User: The target is prebacteriocin from Lacticaseibacillus paracasei: MGGKETRLFQAIDGAYNDAAVQSDDEIKRFLFESARQLARGDRFSYVAARLDGFITSYSQVHHFQYPSALEPVYKLVAGASMRARGGGGLSVWL

The starting nanobody, numbered sequentially along its chain, is: QVQLQESGGGLVQAGGSLRLSCAASGRTSILSSVGWFRQAPGKEREFVATIRWSDGSTYYTDSVKGRFTISRDNAKNTVYLQMNSLKPDDTAVYYCAAPILAGVDVTRPEYYVYWGQGTQVTVSS

Computed backbone of the complex, before any changes:
């Protein structure tokens, strides 16, 4: 695991242990699967893109809120889903 | 990557004892706990015991309480399962395993990503 993967793993572990996250099965399952992907050697960009997409979708469905424990995870992955798609699948307003 | 290797299985008479070992190697600093599961023929894997790396706290399934003791030697990165007063119902392949996140339900095998190859324990009547 490289430096970025290690930082992301640590952020996921911290978020997973948070009480609000522990009470939310959807977040728990996604965080666990993301940690498993990192542990087996999947690339940072792939895992980050999936986490970015999940947190964004979760926020939109949940009144633009998510547990604050996810903030360290989101800071490491924000924007990754757009970069992984190569720009062709999403609108860019710049 | 963590590798786990069990040893110490074998054939024993009912009432006897065995000690299983689980040697951990690789990136063992990421381990939060190590647990033992067992699988009898035709049955699903079931939780047996676990030990937490940080404080050495232990937890056992009810059917082994008082008979099995889990322990560890941090210097050797090894976990032991001392099995006393063995019964024919204890016959199974025993696996050591480790989860990757500290907050998982340690009794659920789906939260474990590192597994040993297993060691057979056979208890004859």
């Amino acid at each position: 695991m490289g430096g970025k993967e290690t930082r992301l793993f640590q952020a996921i572990d911290g978020a997973y242990n948070d009480a609000a996250v522990q009470s939310d099965d959807e977040i728990k399952r996604f965080l666990f699967e993301s940690a498993r992907q990192l542990a087996r050697g999947d690339r940072f960009s792939y895992v980050a893109a999936r986490l970015d997409g999940f947190i964004t979708s979760y926020s939109q469905v949940h009144h633009f809120q998510y547990p604050s424990a996810l903030e360290p995870v989101y800071k490491l992955v924000a924007g990754a889903s757009m970069r992984a798609r190569g720009g062709g699948g999403l609108s860019v307003w710049l | 990557q963590v590798q786990l290797q069990e040893s110490g299985g074998g054939l024993v008479q009912a009432g006897g004892s065995l000690r299983l070992s689980c040697a951990a190697s690789g990136r063992t600093s990421i381990l939060s706990s190590v647990g033992w599961f067992r699988q009898a023929p035709g049955k699903e894997r079931e939780f047996v015991a676990t030990i937490r790396w940080s404080d050495g706290s232990t937890y056992y399934t009810d059917s082994v309480k008082g008979r099995f003791t889990i322990s560890r030697d941090n210097a050797k990165n090894t976990v032991y399962l001392q099995m006393n007063s063995l019964k024919p119902d204890d016959t199974a392949v025993y696996y050591c395993a480790a989860p990757i996140l500290a907050g998982v339900d340690v009794t659920r095998p789906e939260y474990y990503v590192y597994w040993g190859q297993g060691t057979q324990v056979t208890v004859s009547s």

Advisor: Every structure and outcome here is a model's prediction, with nothing measured in a lab.

User: What does A102H do?

Advisor: Ala102, in the binder's CDR3, only grazes target Asp13 and Asn17. The mutant is more likely to bind, by the model, and becomes the parent. His102 packs against Asp13 and hydrogen-bonds to it, with backbone hydrogen bonds to both target residues. A polar side chain probably makes better use of the nearby carboxylate.

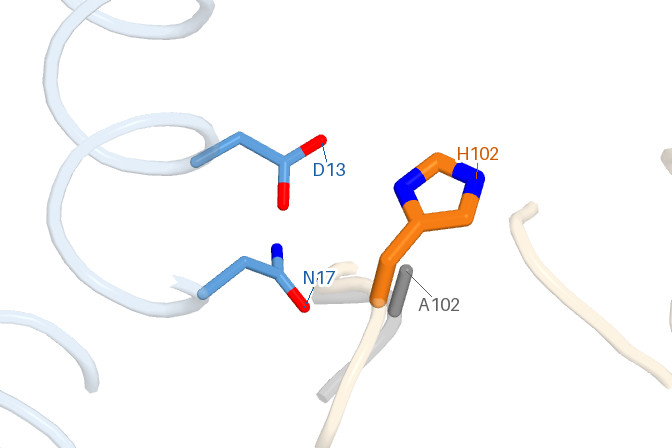
A102H beside target Asp13 and Asn17, with the old side chain gray, the new one orange and target residues blue. Only one of the repeated predictions is pictured each time, with dashes for its possible hydrogen bonds; only those that persist from model to model count as bonds in the text.

User: And V104E?

Advisor: Val104, also in CDR3, rests on target Tyr16 and Phe32. Predicted binding becomes far less likely, and the model finds no reliable pose. Burying a charge against two aromatic rings is probably costly.

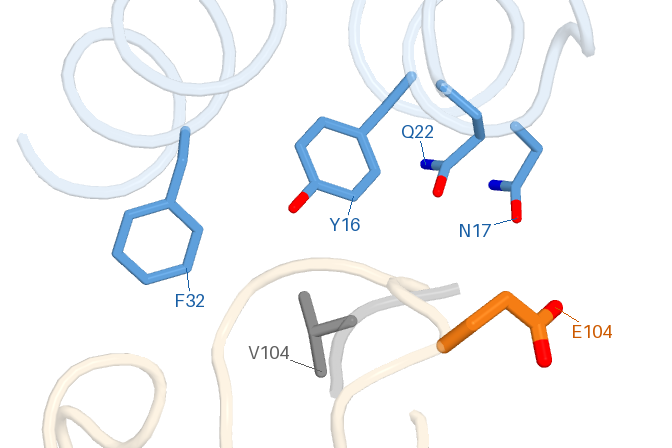
V104E laid onto the parent's pose, near target Tyr16, Asn17, Gln22 and Phe32.

User: What about L101F/E110K?

Advisor: Both lie in CDR3: Leu101 nestles among target Asp13, Tyr16, Phe32 and Ala35, while Glu110 skims Phe32. The model rates this mutant far less likely to bind and cannot place it confidently. The ring may crowd leucine's space, though the charge reversal could also matter.

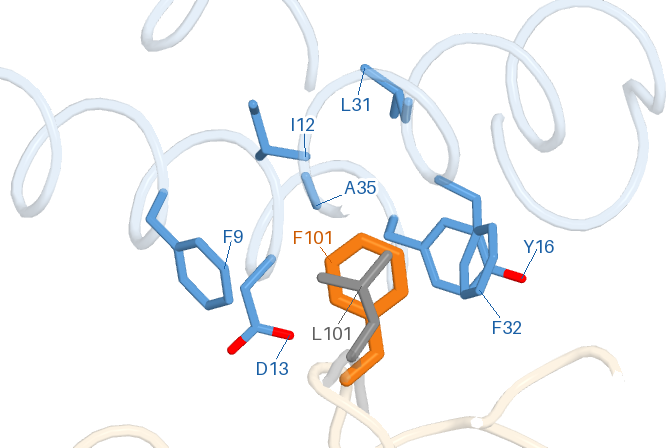
L101F amid target Phe9, Asp13, Tyr16, Phe32 and Ala35.

User: How does H102F/Y111I fare?

Advisor: His102 hydrogen-bonds to target Asp13, and CDR3's Tyr111 leans on target Phe32. By the model, binding is much less likely, with no dependable pose. The pair removes both a polar side chain and an aromatic contact, and either loss could be responsible.

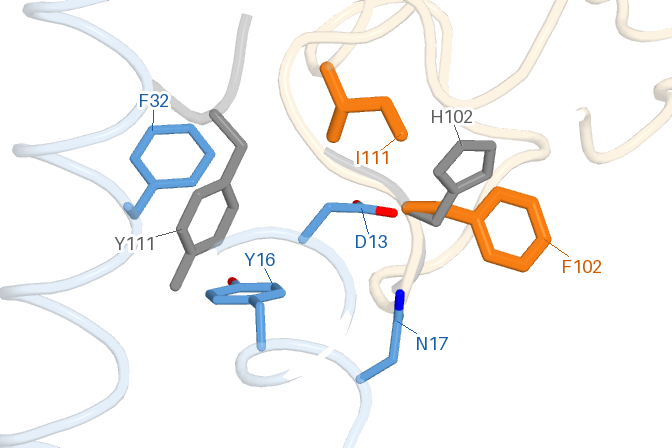
H102F/Y111I with target Asp13, Tyr16, Asn17 and Phe32.

User: What happens with R27K/I100A/G103S?

Advisor: Arg27, in CDR1, touches target Met1. In CDR3, Ile100 covers target Phe9, Ala35, Arg36 and Ala39, and Gly103 has a backbone hydrogen bond with target Asn17. The predicted chance of binding drops sharply, leaving the pose uncertain. Losing isoleucine's broad hydrophobic contact is a plausible cause, but it is not isolated.

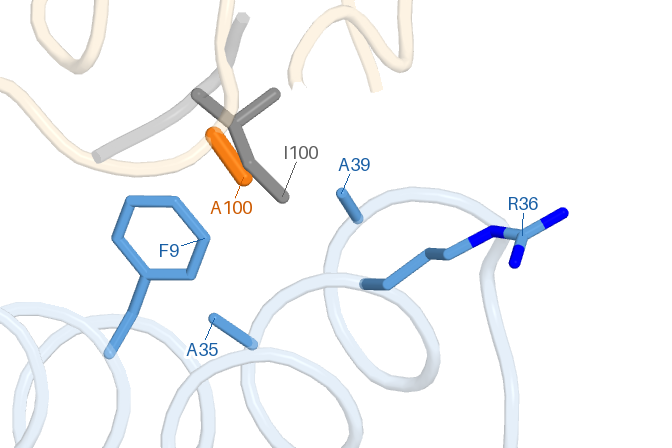
I100A facing target Phe9, Ala35, Arg36 and Ala39.

User: And R27L/G103S/Y114F?

Advisor: Arg27 and Gly103 meet target Met1 and Asn17 as before, while CDR3's Tyr114 hydrogen-bonds to the backbone of target Ala39. The model finds this mutant more likely to bind, so it is the new parent. Leu27 keeps the Met1 contact, Phe114 packs against Ala39, and Ser103 meets target Tyr16 and Asn17, hydrogen-bonding to the latter. Binder Ile100 trades Ala39 for target Phe32. Nonpolar partners for Met1 and Ala39 and a hydroxyl near Asn17 may all help. Ser103 is evidently tolerated, which points to the other replacements in the previous mutant.

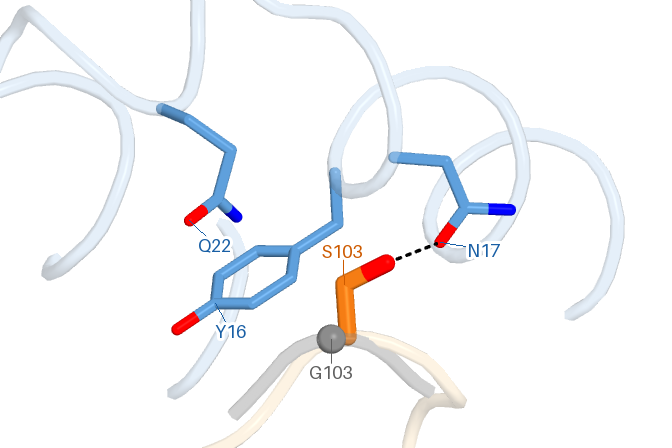
G103S next to target Tyr16, Asn17 and Gln22.

User: What does L101V do?

Advisor: Leu101 still sits against target Asp13, Tyr16, Phe32 and Ala35. This replacement alone makes binding far less likely in the model, and no convincing pose emerges. Valine is hydrophobic too, but shorter and branched nearer the backbone, so shape seems to matter.

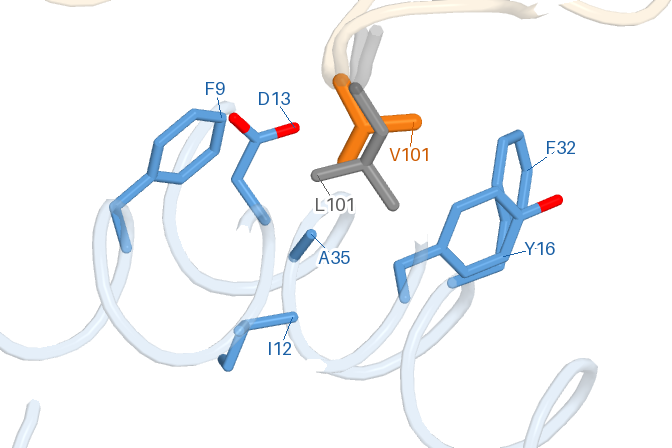
L101V among target Phe9, Asp13, Tyr16, Phe32 and Ala35.

User: How about I30V/S103G?

Advisor: Ile30, in CDR1, lies on target Phe9 and Ala39, while Ser103 contacts target Tyr16 and Asn17. The mutant is less likely to bind, by the model. Val30 touches target Met1 and Phe9 but loses Ala39, Gly103 merely brushes Asn17, and binder Ile100 shifts from target Phe32 back to Ala39. Shorter reach and the lost hydrogen bond could each contribute.

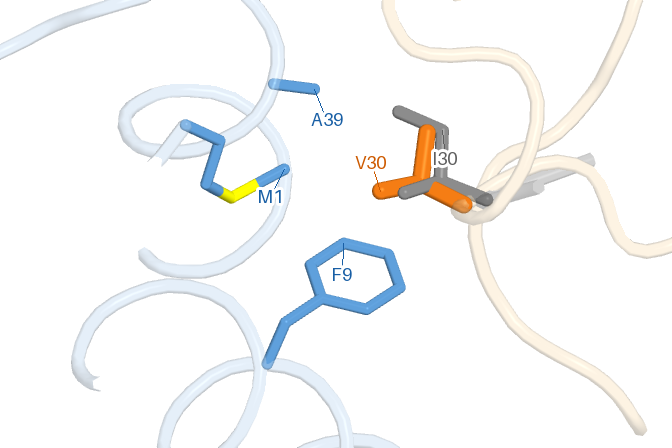
I30V with target Met1, Phe9 and Ala39.

User: And I30Y?

Advisor: The parent's Ile30 spans target Phe9 and Ala39. With tyrosine, the model considers binding less likely. Tyr30 rests on target Met1 instead, suggesting that the ring fits poorly where isoleucine sits.

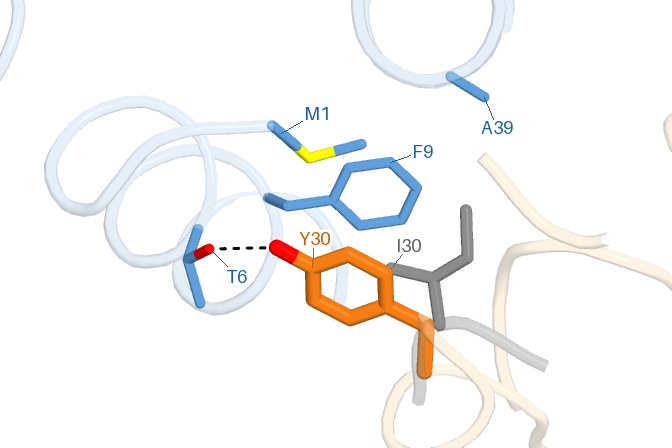
I30Y near target Met1, Thr6, Phe9 and Ala39.

User: What comes of L101W/E110F?

Advisor: Leu101 occupies the space by target Tyr16 and Phe32, which Glu110 hardly reaches. Binding is predicted to be much less likely, and the pose is unresolved. Tryptophan may be too bulky, as phenylalanine may be, but both come paired with a replacement at binder position 110.

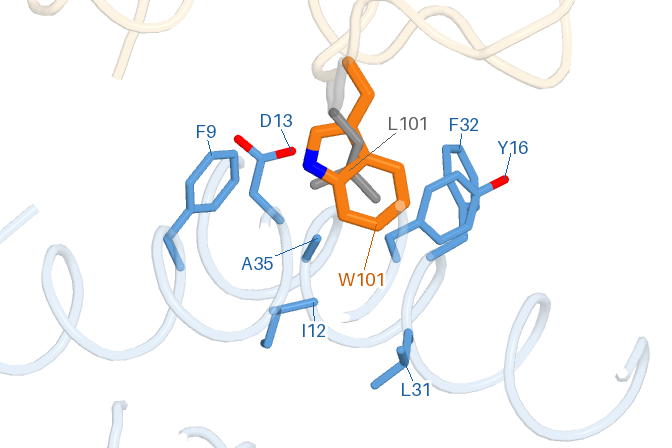
L101W surrounded by target Phe9, Asp13, Tyr16, Leu31, Phe32 and Ala35.

User: What about I30S/L101A/F114Y?

Advisor: Ile30 contacts target Phe9 and Ala39, Leu101 the patch around target Tyr16, and Phe114 also meets Ala39. This mutant is far less likely to bind, according to the model, which settles on no trustworthy pose. Shrinking two hydrophobic side chains probably leaves gaps, although the three effects cannot be separated.

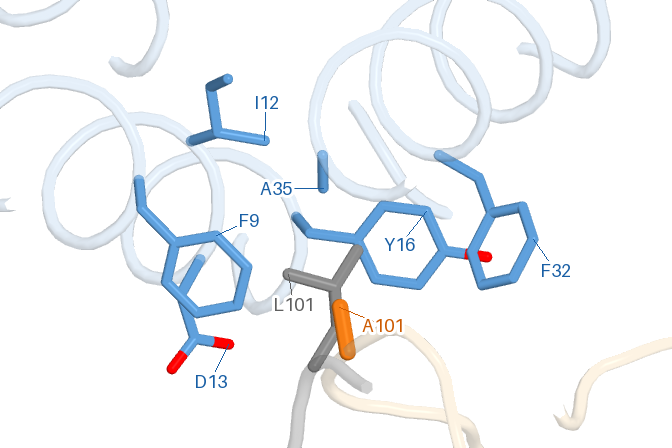
L101A laid onto the parent's pose, with target Asp13, Tyr16, Phe32 and Ala35.

User: And I30T?

Advisor: Again the starting point is Ile30 against target Phe9 and Ala39. The modelled likelihood of binding falls steeply. Thr30 keeps only a faint touch on Phe9. A smaller, more polar side chain seems ill suited to this nonpolar patch.

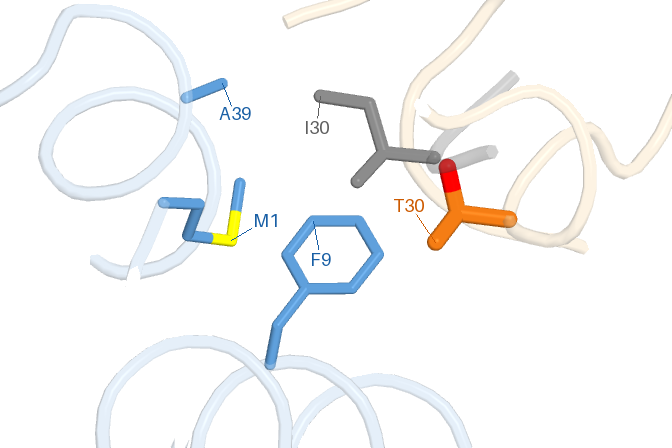
I30T beside target Met1, Phe9 and Ala39.

User: How does P99T/H102K do?

Advisor: Pro99, in CDR3, has no lasting target contact, while His102 packs against and hydrogen-bonds to target Asp13. By the model, the mutant is far more likely to bind, and it takes over as parent. Lys102 forms a salt bridge with Asp13, retaining the packing and backbone hydrogen bond. Ser103 gains a backbone hydrogen bond with target Gln22. Binder Val113 picks up target Phe32 as Ile100 and Val104 leave it, and Ile100 swaps target Arg36 for Ala39. Charge pairing is an appealing explanation, but Thr99, though it makes no steady contact either, may help by reshaping the loop.

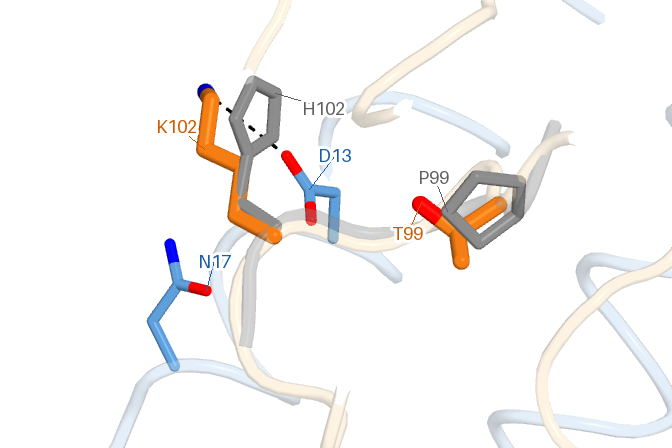
H102K/P99T with target Asp13 and Asn17.

User: What about I30P/S103P/V113I?

Advisor: Ile30 lies on target Phe9 and Ala39, and Ser103 engages target Tyr16, Asn17 and Gln22. Val113, in CDR3, packs against target Phe32, Arg36 and Arg40, with a backbone hydrogen bond to Arg40. The model makes binding far less likely and offers no firm pose. Two prolines could distort the loops, so little can be concluded about Ile113.

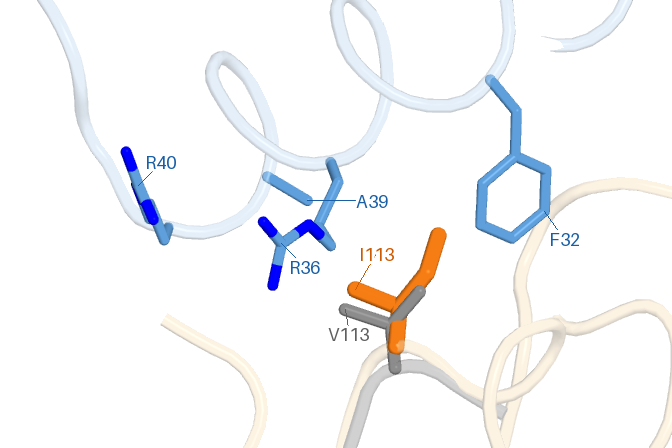
V113I near target Phe32, Arg36, Ala39 and Arg40.

User: And K102H/V113D?

Advisor: Lys102 pairs with target Asp13, and Val113 sits against target Phe32, Arg36 and Arg40. The prediction is a much lower chance of binding, without a reliable pose. The salt bridge partner is gone, and aspartate, despite the nearby arginines, may be a poor substitute for valine's nonpolar packing. Either could account for the drop.

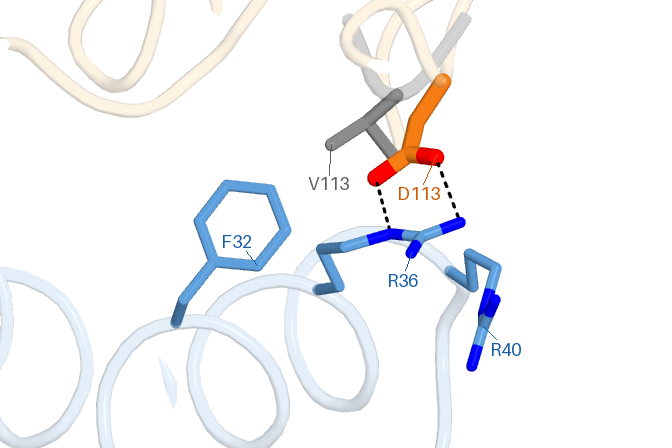
V113D facing target Phe32, Arg36 and Arg40.

User: What does S103P do alone?

Advisor: Ser103 touches target Tyr16 and hydrogen-bonds with target Asn17 and Gln22. This mutant is far less likely to bind, by the model. Pro103 holds no steady contact, Lys102 loses its salt bridge and backbone hydrogen bond with target Asp13, and Val104 leaves Tyr16, although Ile100 regains target Arg36. Proline lacks both a hydroxyl and a backbone NH, and its rigidity probably pulls the neighbouring residues away.

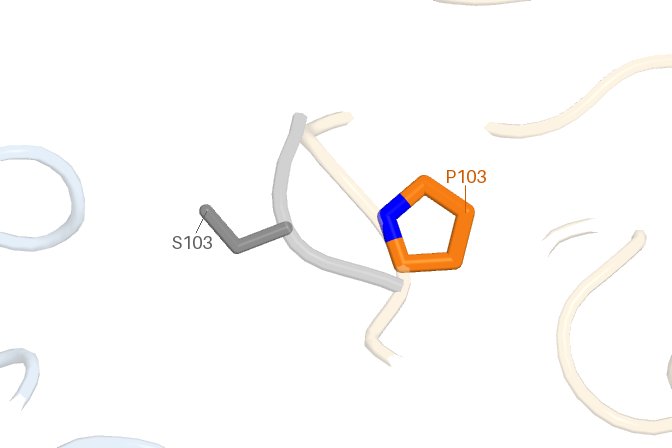
S103P with the parent laid onto the mutant's pose and no target residue near enough to draw.

User: Which design is best overall?

Advisor: The one carrying R27L/P99T/A102K/G103S/Y114F, which the model places confidently and rates far more likely to bind than the start: QVQLQESGGGLVQAGGSLRLSCAASGLTSILSSVGWFRQAPGKEREFVATIRWSDGSTYYTDSVKGRFTISRDNAKNTVYLQMNSLKPDDTAVYYCAATILKSVDVTRPEYYVFWGQGTQVTVSS

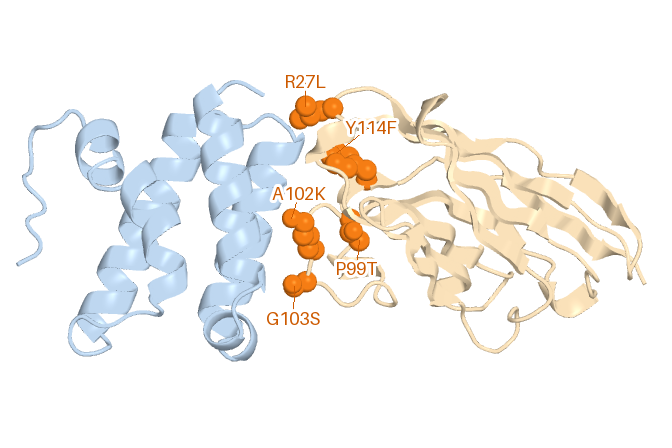
The final complex, with the target pale blue, the binder pale orange and side chains that differ from the start as orange spheres.

User: What does this target want from a binder?

Advisor: The predictions favor closely fitted aliphatic side chains against its helices: Leu101 by target Tyr16, Phe32 and Ala35, and Ile30 and Ile100 by target Phe9 and Ala39. Val104, Tyr111, Val113 and Phe114 extend the binder's packing, and Leu27 meets target Met1. At the polar edge, they favor Lys102 opposite target Asp13, introduced together with Thr99, and Ser103 hydrogen-bonding with target Asn17 and Gln22.

Single replacements argue against valine at binder position 101, tyrosine or threonine at 30, a negative charge at 104 and proline at 103. Aromatic rings at 101 or 102, alanine at 100 or 101 and aspartate at 113 also look unfavorable, though that evidence comes only from combined replacements.